# Nanobody substitutions against a Sigma-70-like protein

The target is a Sigma-70-like protein from Pseudonocardia.

Target sequence: MVPGARELAGLLRGIRGGDLDALRRLYDATGALVFGTLFTALQDQDRATEATERCFLWLWRTAPSVDSGHPCALTFLLRAVRRELADPPPEP

Starting nanobody, numbered sequentially along the chain: EVQLLESGGGLVQPGGSLRLSCAASGFIFFISAMSWVRQAPGKGPEWVSGITGHLKRTYYARSVEGRFTISRDNSKNTLYLQMNSLRAEDTAVYYCAKSYYYGSAGRWVIFDHRGQGTLVTVSS

A model of the two together, with the target as the first chain:
């Protein structure tokens, strides 16, 4: 069950402020949705797992530097998912 | 600042068991992939095992598969390695490492942050 818009906005504010518990709560609430979306597109469990982890790490890294006018962490997560599907990171 | 503290090593006889622990801080443990890496005297580092953050999928080097079990407790920010049926060639300093699983290539990338490691000696 995905939290409502007000709760997601509160989680995003916490994440921007460095609140790791906010990120954990967001992951608990949305991680299965993010994984399921990525798995549907990638058709590979290992790749979808990797991409899911990258989405939440990307959100954590970028949320403090992005305009705080966005009301909902889910919007950022969907942007992260689209980014993963369009341009996966290069092999090291 | 990434901090990793390994413990649980010691001297055991062949066939014995040990459980290693790694206390982690300074990064987002619960969604980070983690690995155990070992370095025997006079050798380069060898990846031993890895576990993902999402779904906690586990992976092993062929030399330890079936004998070692990696696990994690995200509520305690702790990584574990249960080592069974130990052999002389398992003698090494064991390090835990923050890592990245590149699933499209089936590869593990190991970050350079390390603790002091924990020594495992398997000797008759």
């Amino acid at each position: 069950m995905v939290p409502g818009a007000r709760e997601l906005a509160g989680l995003l504010r916490g994440i921007r402020g460095g609140d790791l518990d906010a990120l954990r709560r967001l992951y608990d609430a949305t991680g299965a949705l993010v994984f399921g979306t990525l798995f549907t597109a990638l058709q590979d469990q290992d790749r979808a797992t990797e991409a899911t982890e990258r989405c939440f790490l990307w959100l954590w890294r970028t949320a403090p530097s992005v305009d705080s006018g966005h009301p909902c962490a889910l919007t950022f997560l969907l942007r992260a998912v689209r980014r993963e599907l369009a341009d996966p990171p290069p092999e090291p | 600042e990434v901090q990793l503290l390994e413990s649980g090593g010691g001297l055991v006889q062949p066939g014995g068991s040990l459980r290693l622990s790694c206390a982690a801080s300074g990064f987002i443990f619960f969604i980070s992939a983690m690995s155990w890496v070992r370095q025997a005297p006079g050798k380069g580092p060898e990846w031993v095992s890895g576990i993902t953050g999402h779904l906690k999928r586990t992976y092993y080097a062929r030399s330890v598969e079936g004998r070692f079990t990696i696990s994690r407790d995200n509520s305690k920010n702790t990584l574990y390695l249960q080592m069974n049926s130990l052999r002389a060639e398992d003698t090494a300093v064991y390090y835990c490492a923050k890592s990245y699983y590149y699933g499209s290539a089936g590869r593990w990338v190991i970050f350079d942050h390390r603790g002091q490691g924990t020594l495992v000696t398997v000797s008759s």

All structures and outcomes here are computed predictions, plausible but untested by experiment.

## p.Ile28Trp/p.His54Asn/p.Arg57Tyr

Problem: How does changing the binder's CDR1 and CDR2 together affect its rank?

Solution: It ranks lower. Originally, Ile28 packs against target Leu20, Leu23 and Trp60, His54 hydrogen-bonds to target Tyr27, and Arg57 pairs with target Asp46. The candidate cannot be placed reliably, and no single substitution can be blamed.

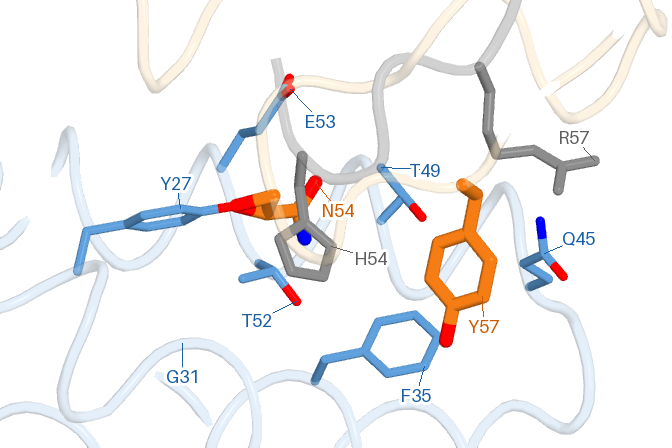
Substitutions p.His54Asn/p.Arg57Tyr near target Tyr27, Phe35 and Gln45, with old side chains gray, new ones orange and target residues blue. These views use one predicted model apiece and draw its polar contacts as dashes; the description keeps to bonds found in a majority of the models.

## p.Tyr100Leu

Problem: What does leucine do at CDR3 position 100?

Solution: The rank barely moves, so the start remains the current lead. Tyr100's hydrogen bond to target Arg54 disappears, as does binder Arg57's salt bridge to target Asp46, suggesting neither is essential here.

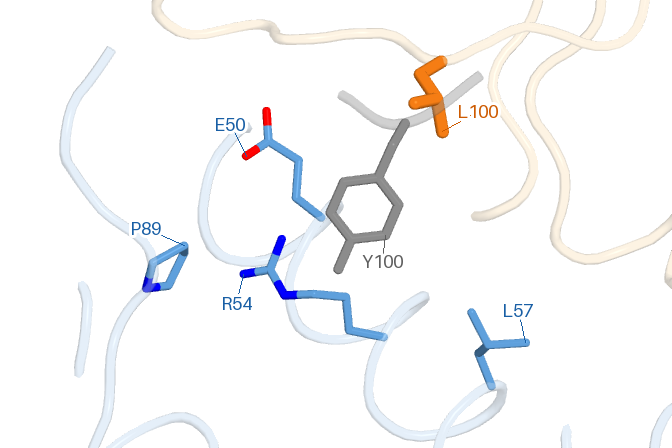
Substitution p.Tyr100Leu near target Glu50 and Arg54.

## p.Ser104Asp

Problem: Does CDR3 position 104 suit an acid?

Solution: Aspartate is predicted to weaken binding. Ser104 rests against target Arg47, whereas the candidate has no dependable pose. Repulsion from target Asp46 and Glu50 may outweigh any attraction to that arginine.

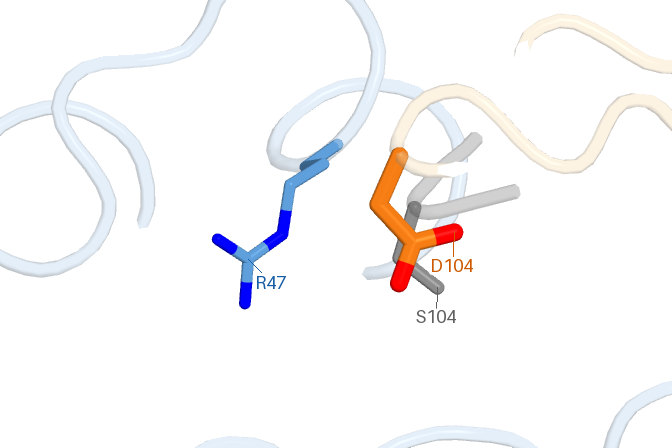
Substitution p.Ser104Asp beside target Arg47.

## p.Phe30Lys

Problem: How does lysine compare with phenylalanine in CDR1?

Solution: Lysine ranks lower. Phe30 lies against target Leu23, Arg24 and Tyr27, a surface that a flexible, charged chain probably covers less well. Where Lys30 would sit is uncertain.

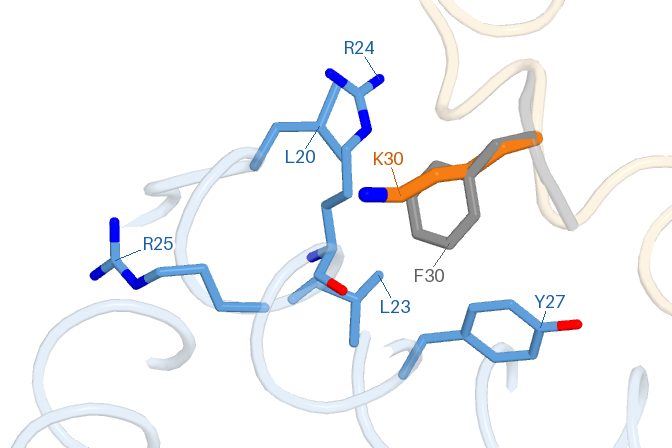
Substitution p.Phe30Lys, overlaid on the earlier pose, near target Leu23, Arg24 and Tyr27.

## p.Tyr100Arg

Problem: What follows from a positive charge at CDR3 position 100?

Solution: Arginine is predicted to strengthen binding, and this candidate becomes the current lead. The hydrogen bond to target Arg54 gives way to a glancing contact with target Glu50. Since leucine made little difference, attraction to this acidic region is a plausible reason.

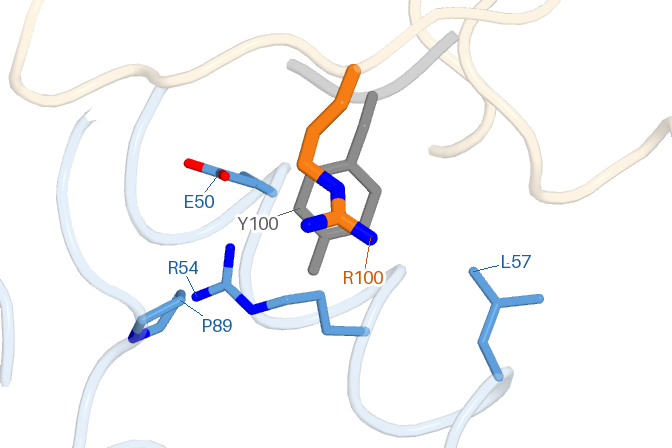
Substitution p.Tyr100Arg near target Glu50 and Arg54.

## p.Ile28Ala

Problem: What happens when the side chain at CDR1 position 28 shrinks?

Solution: The candidate ranks higher and is carried forward. Ile28 packs against target Leu20, Leu23, Leu57 and Trp60, while alanine only grazes the leucines. These reduced contacts do not explain the gain.

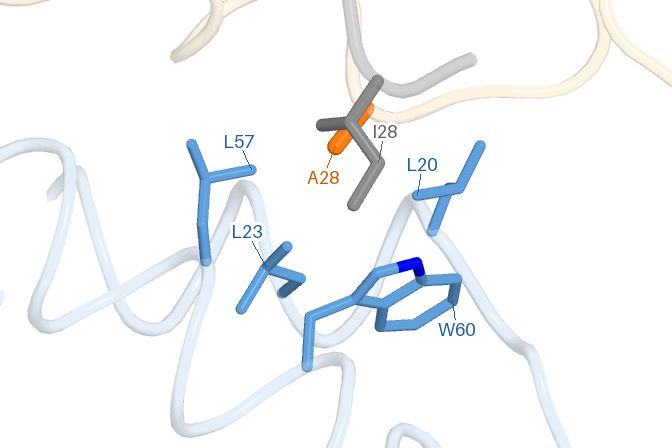
Substitution p.Ile28Ala near target Leu20, Leu23, Leu57 and Trp60.

## p.Ala33Ser/p.His54Phe/p.Val109Ser

Problem: How does one substitution in each CDR fare?

Solution: The combination ranks far lower. Ser33 gains a hydrogen bond to target Glu53, and Ser109 loses most of valine's packing against target Pro92. Phe54 still packs but trades histidine's hydrogen bonds for a backbone one with target Tyr27. Losing the polar ring may matter, though this candidate cannot isolate it.

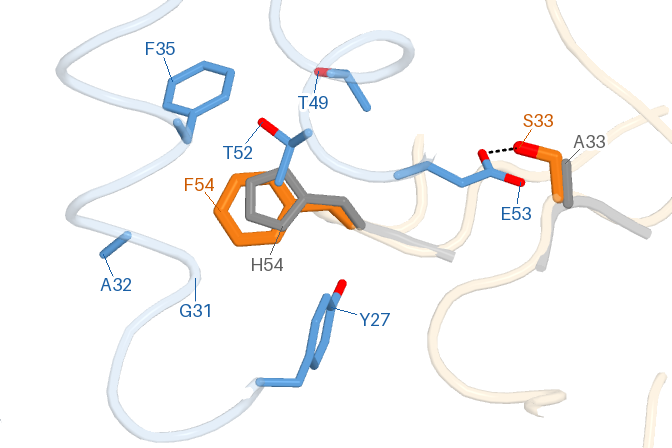
Substitutions p.Ala33Ser/p.His54Phe near target Tyr27, Phe35 and Glu53.

## p.Tyr101Pro

Problem: What does proline do at CDR3 position 101?

Solution: Predicted binding is about unchanged, and the current lead stays. Packing at this position shifts from target Asp46 to Glu50, perhaps offsetting the contacts that binder Ser104 and Ala105 lose with target Arg47 and Glu91.

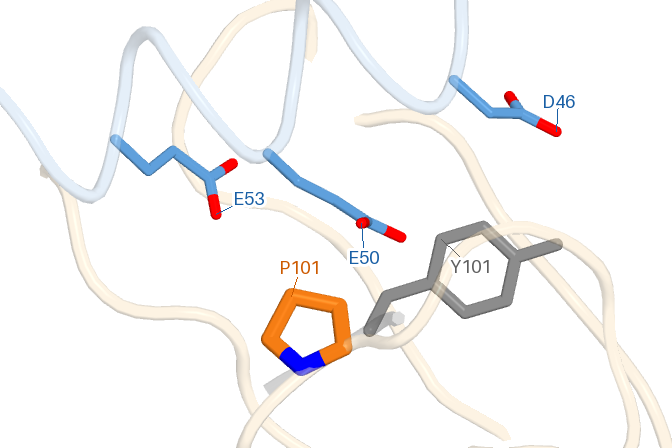
Substitution p.Tyr101Pro near target Asp46 and Glu50.

## p.Thr52Leu/p.Tyr102Arg/p.Gly103Arg

Problem: What comes of a CDR2 leucine and two CDR3 arginines?

Solution: Together they are predicted to weaken binding greatly. In the current lead, Thr52 meets target Thr49, Tyr102 meets target Pro92, and Gly103 makes a backbone hydrogen bond to target Glu50. No trustworthy pose emerges afterward, so added positive charge is apparently not enough, even beside acidic residues.

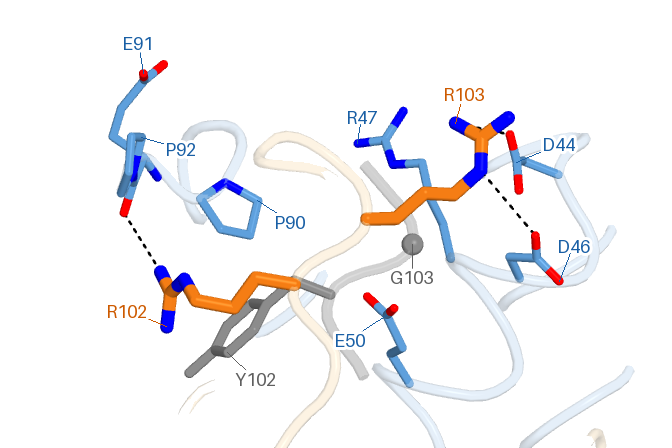
Substitutions p.Tyr102Arg/p.Gly103Arg near target Asp46, Glu50 and Pro92.

## p.Ile31Lys

Problem: Does lysine suit CDR1 position 31?

Solution: It ranks far lower. Ile31 nestles against target Tyr27, Glu53 and Leu57, while the candidate's placement is unresolved. Burying a charge there probably costs more than pairing with the glutamate could return.

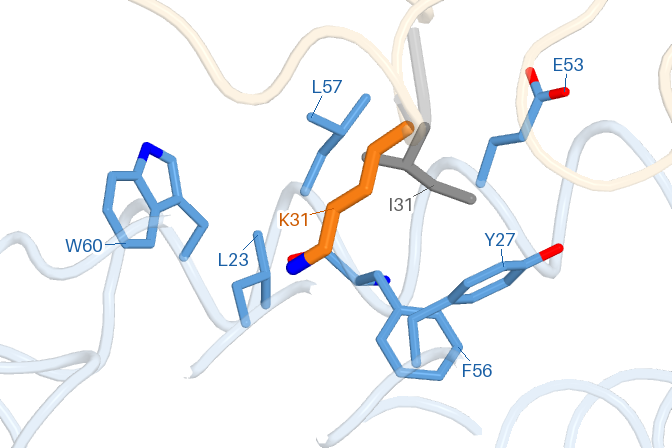
Substitution p.Ile31Lys, overlaid on the earlier pose, near target Tyr27, Glu53 and Leu57.

## p.Gly53Arg

Problem: What if arginine replaces this CDR2 glycine?

Solution: Binding is predicted to weaken sharply. Binder Gly53 makes a backbone hydrogen bond to target Glu53, an approach that may leave no room for a long side chain. The new contacts cannot be assigned reliably.

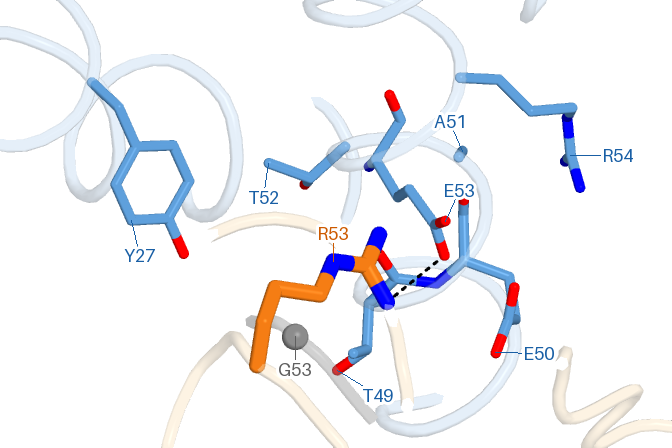
Substitution p.Gly53Arg near target Thr49, Glu50 and Glu53.

## p.Phe30Trp

Problem: How does a larger aromatic fare at CDR1 position 30?

Solution: Tryptophan ranks far lower. Phenylalanine's packing against target Leu23, Arg24 and Tyr27 has no convincing replacement in the model. With lysine also disfavored, the site seems to select for both shape and hydrophobicity.

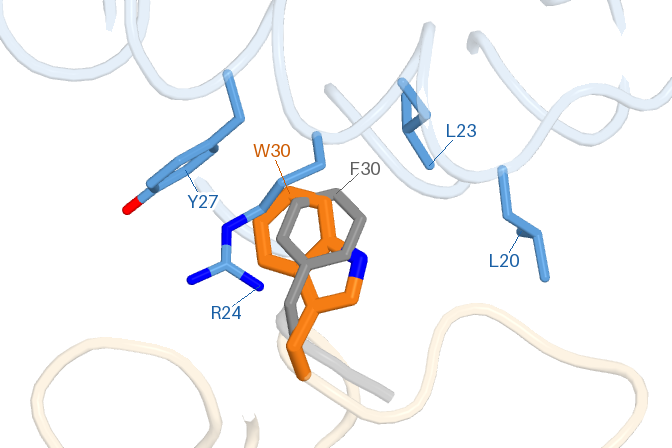
Substitution p.Phe30Trp near target Leu23, Arg24 and Tyr27.

## p.Thr52Arg/p.His54Tyr/p.Arg107Tyr

Problem: Where do these CDR2 and CDR3 substitutions place the candidate?

Solution: It ranks far lower. Arg52 adds salt bridges to target Glu50 and Glu53, and Tyr107 meets target Pro92 more fully than arginine. However, Tyr54 lacks histidine's hydrogen bond to target Tyr27, binder Arg57 leaves target Gln45, and binder Tyr59 and Tyr101 leave target Asp46. These losses may outweigh the new charge pairs.

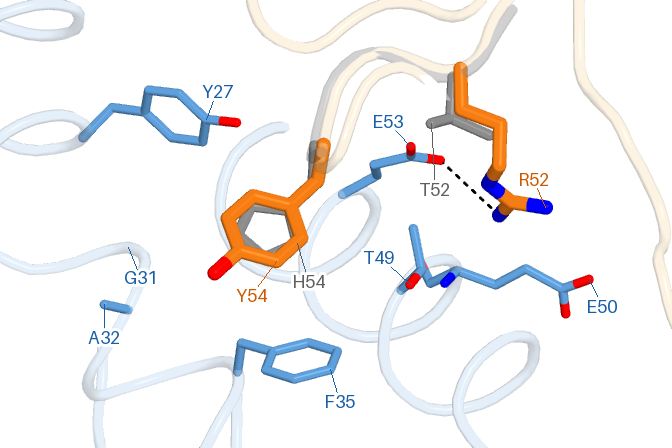
Substitutions p.Thr52Arg/p.His54Tyr near target Tyr27, Glu50 and Glu53.

## p.Arg57Lys/p.Gly103Asn/p.Ser104Tyr

Problem: What results from a CDR2 lysine and two larger CDR3 residues?

Solution: This candidate ranks higher and becomes the current lead. Lys57 keeps the salt bridge to target Asp46 but not the packing against target Gln45. Positions 103 and 104 give up their contacts with target Glu50, Arg47 and Glu91.

Meanwhile, binder Tyr101 moves from target Asp46 to Arg54 and Pro90, and binder Tyr102 leaves target Pro92 and gains a backbone hydrogen bond to target Glu50. This rearrangement may explain the gain, but no substitution can be credited alone.

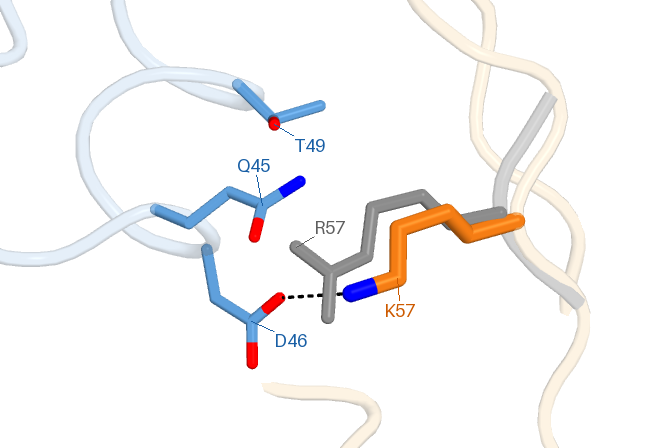
Substitution p.Arg57Lys near target Gln45 and Asp46.

## p.His54Phe/p.Lys56Gly/p.Ala105Arg

Problem: How do two CDR2 substitutions combine with a CDR3 arginine?

Solution: They are predicted to weaken binding markedly. Position 56 has no stable contact either way, and Arg105 only brushes target Asp44 and Asp46. Phe54 loses the hydrogen bond to target Tyr27, a possible cause, while binder Ile31 loses contact with target Glu53.

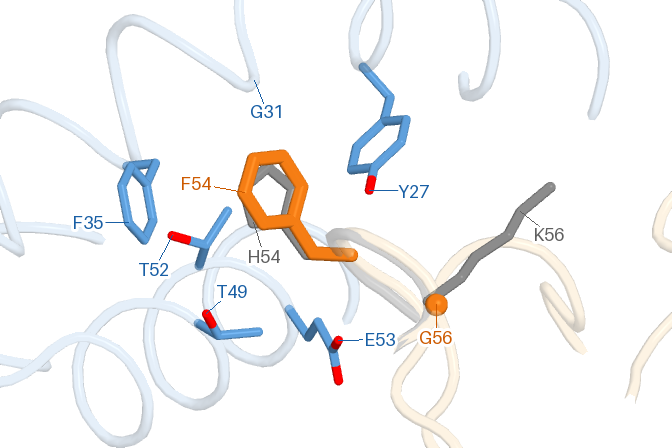
Substitutions p.His54Phe/p.Lys56Gly near target Tyr27 and Phe35.

## p.Ala33His

Problem: What does histidine do at CDR1 position 33?

Solution: The rank holds about level, so alanine stays. Both residues merely skim target Glu53, and an added hydrogen bond from binder Tyr102 to the backbone of target Glu50 brings no evident benefit.

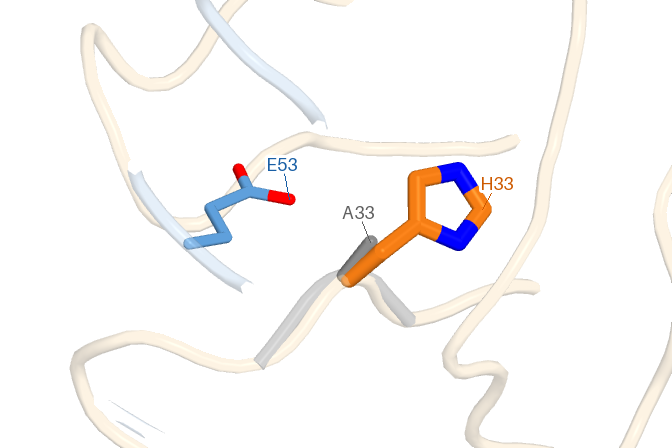
Substitution p.Ala33His beside target Glu53.

## p.His54Phe

Problem: What does phenylalanine alone do at CDR2 position 54?

Solution: It ranks far lower. The ring still packs against target Tyr27, Phe35 and Thr49 but cannot make histidine's hydrogen bond to that tyrosine. Binder Ile31 and Tyr102 also lose packing against target Glu53. This substitution suffices for a large drop, suggesting that aromatic packing cannot replace the polar contact.

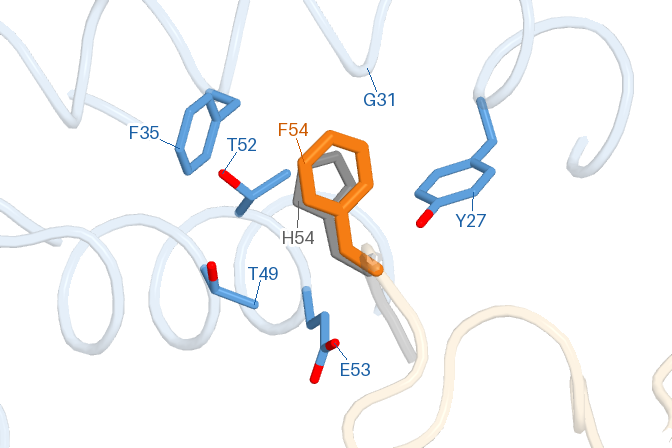
Substitution p.His54Phe near target Tyr27, Phe35 and Thr49.

## p.His54Leu

Problem: Does an aliphatic side chain suit the same position?

Solution: Leucine is predicted to weaken binding greatly. It offers neither histidine's flat ring nor its hydrogen bond to target Tyr27, which may be why the model finds no reliable arrangement.

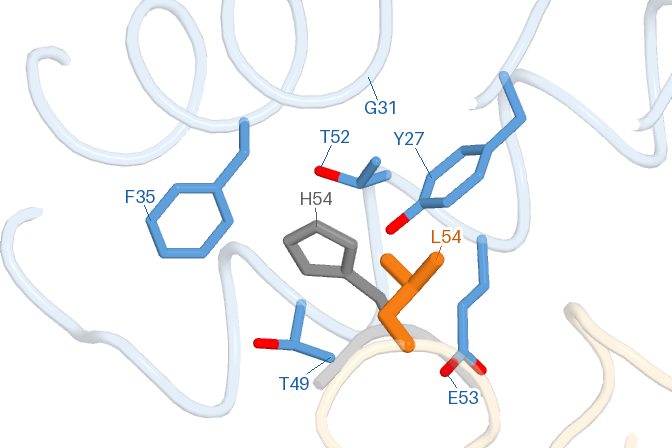
Substitution p.His54Leu near target Tyr27, Phe35 and Glu53.

## The final design and what the target favors

The best design carries p.Ile28Ala/p.Arg57Lys/p.Tyr100Arg/p.Gly103Asn/p.Ser104Tyr. It ranks far higher than the start, and its interface is confidently modelled.

Final sequence: EVQLLESGGGLVQPGGSLRLSCAASGFAFFISAMSWVRQAPGKGPEWVSGITGHLKKTYYARSVEGRFTISRDNSKNTLYLQMNSLRAEDTAVYYCAKSRYYNYAGRWVIFDHRGQGTLVTVSS

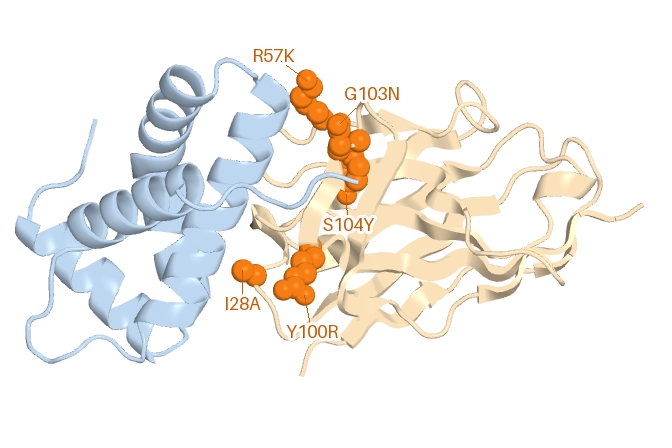
The final complex, with the target pale blue, the binder pale orange and side chains differing from the start as orange spheres.

In CDR1, the predictions favor hydrophobic Phe30 and Ile31 against target Leu23, Tyr27 and Leu57, with a small residue at binder position 28. In CDR2, they favor Gly53 close to target Glu53 and especially His54, which both packs and hydrogen-bonds to target Tyr27. Binder Thr52 rests against target Thr49, while binder Lys57 and Tyr59 offer target Asp46 a positive charge and a hydrogen bond.

In CDR3, they favor arginine at position 100, with aromatic residues supplying the packing: Tyr101 against target Arg54, Pro89 and Pro90, Tyr102 against target Glu50 and Glu53, and Trp108 against target Pro92.

The predictions disfavor lysine at binder positions 30 and 31, tryptophan at 30, arginine at 53, aspartate at 104 and nonpolar replacements for His54. Extra contacts or salt bridges do not by themselves ensure a higher rank.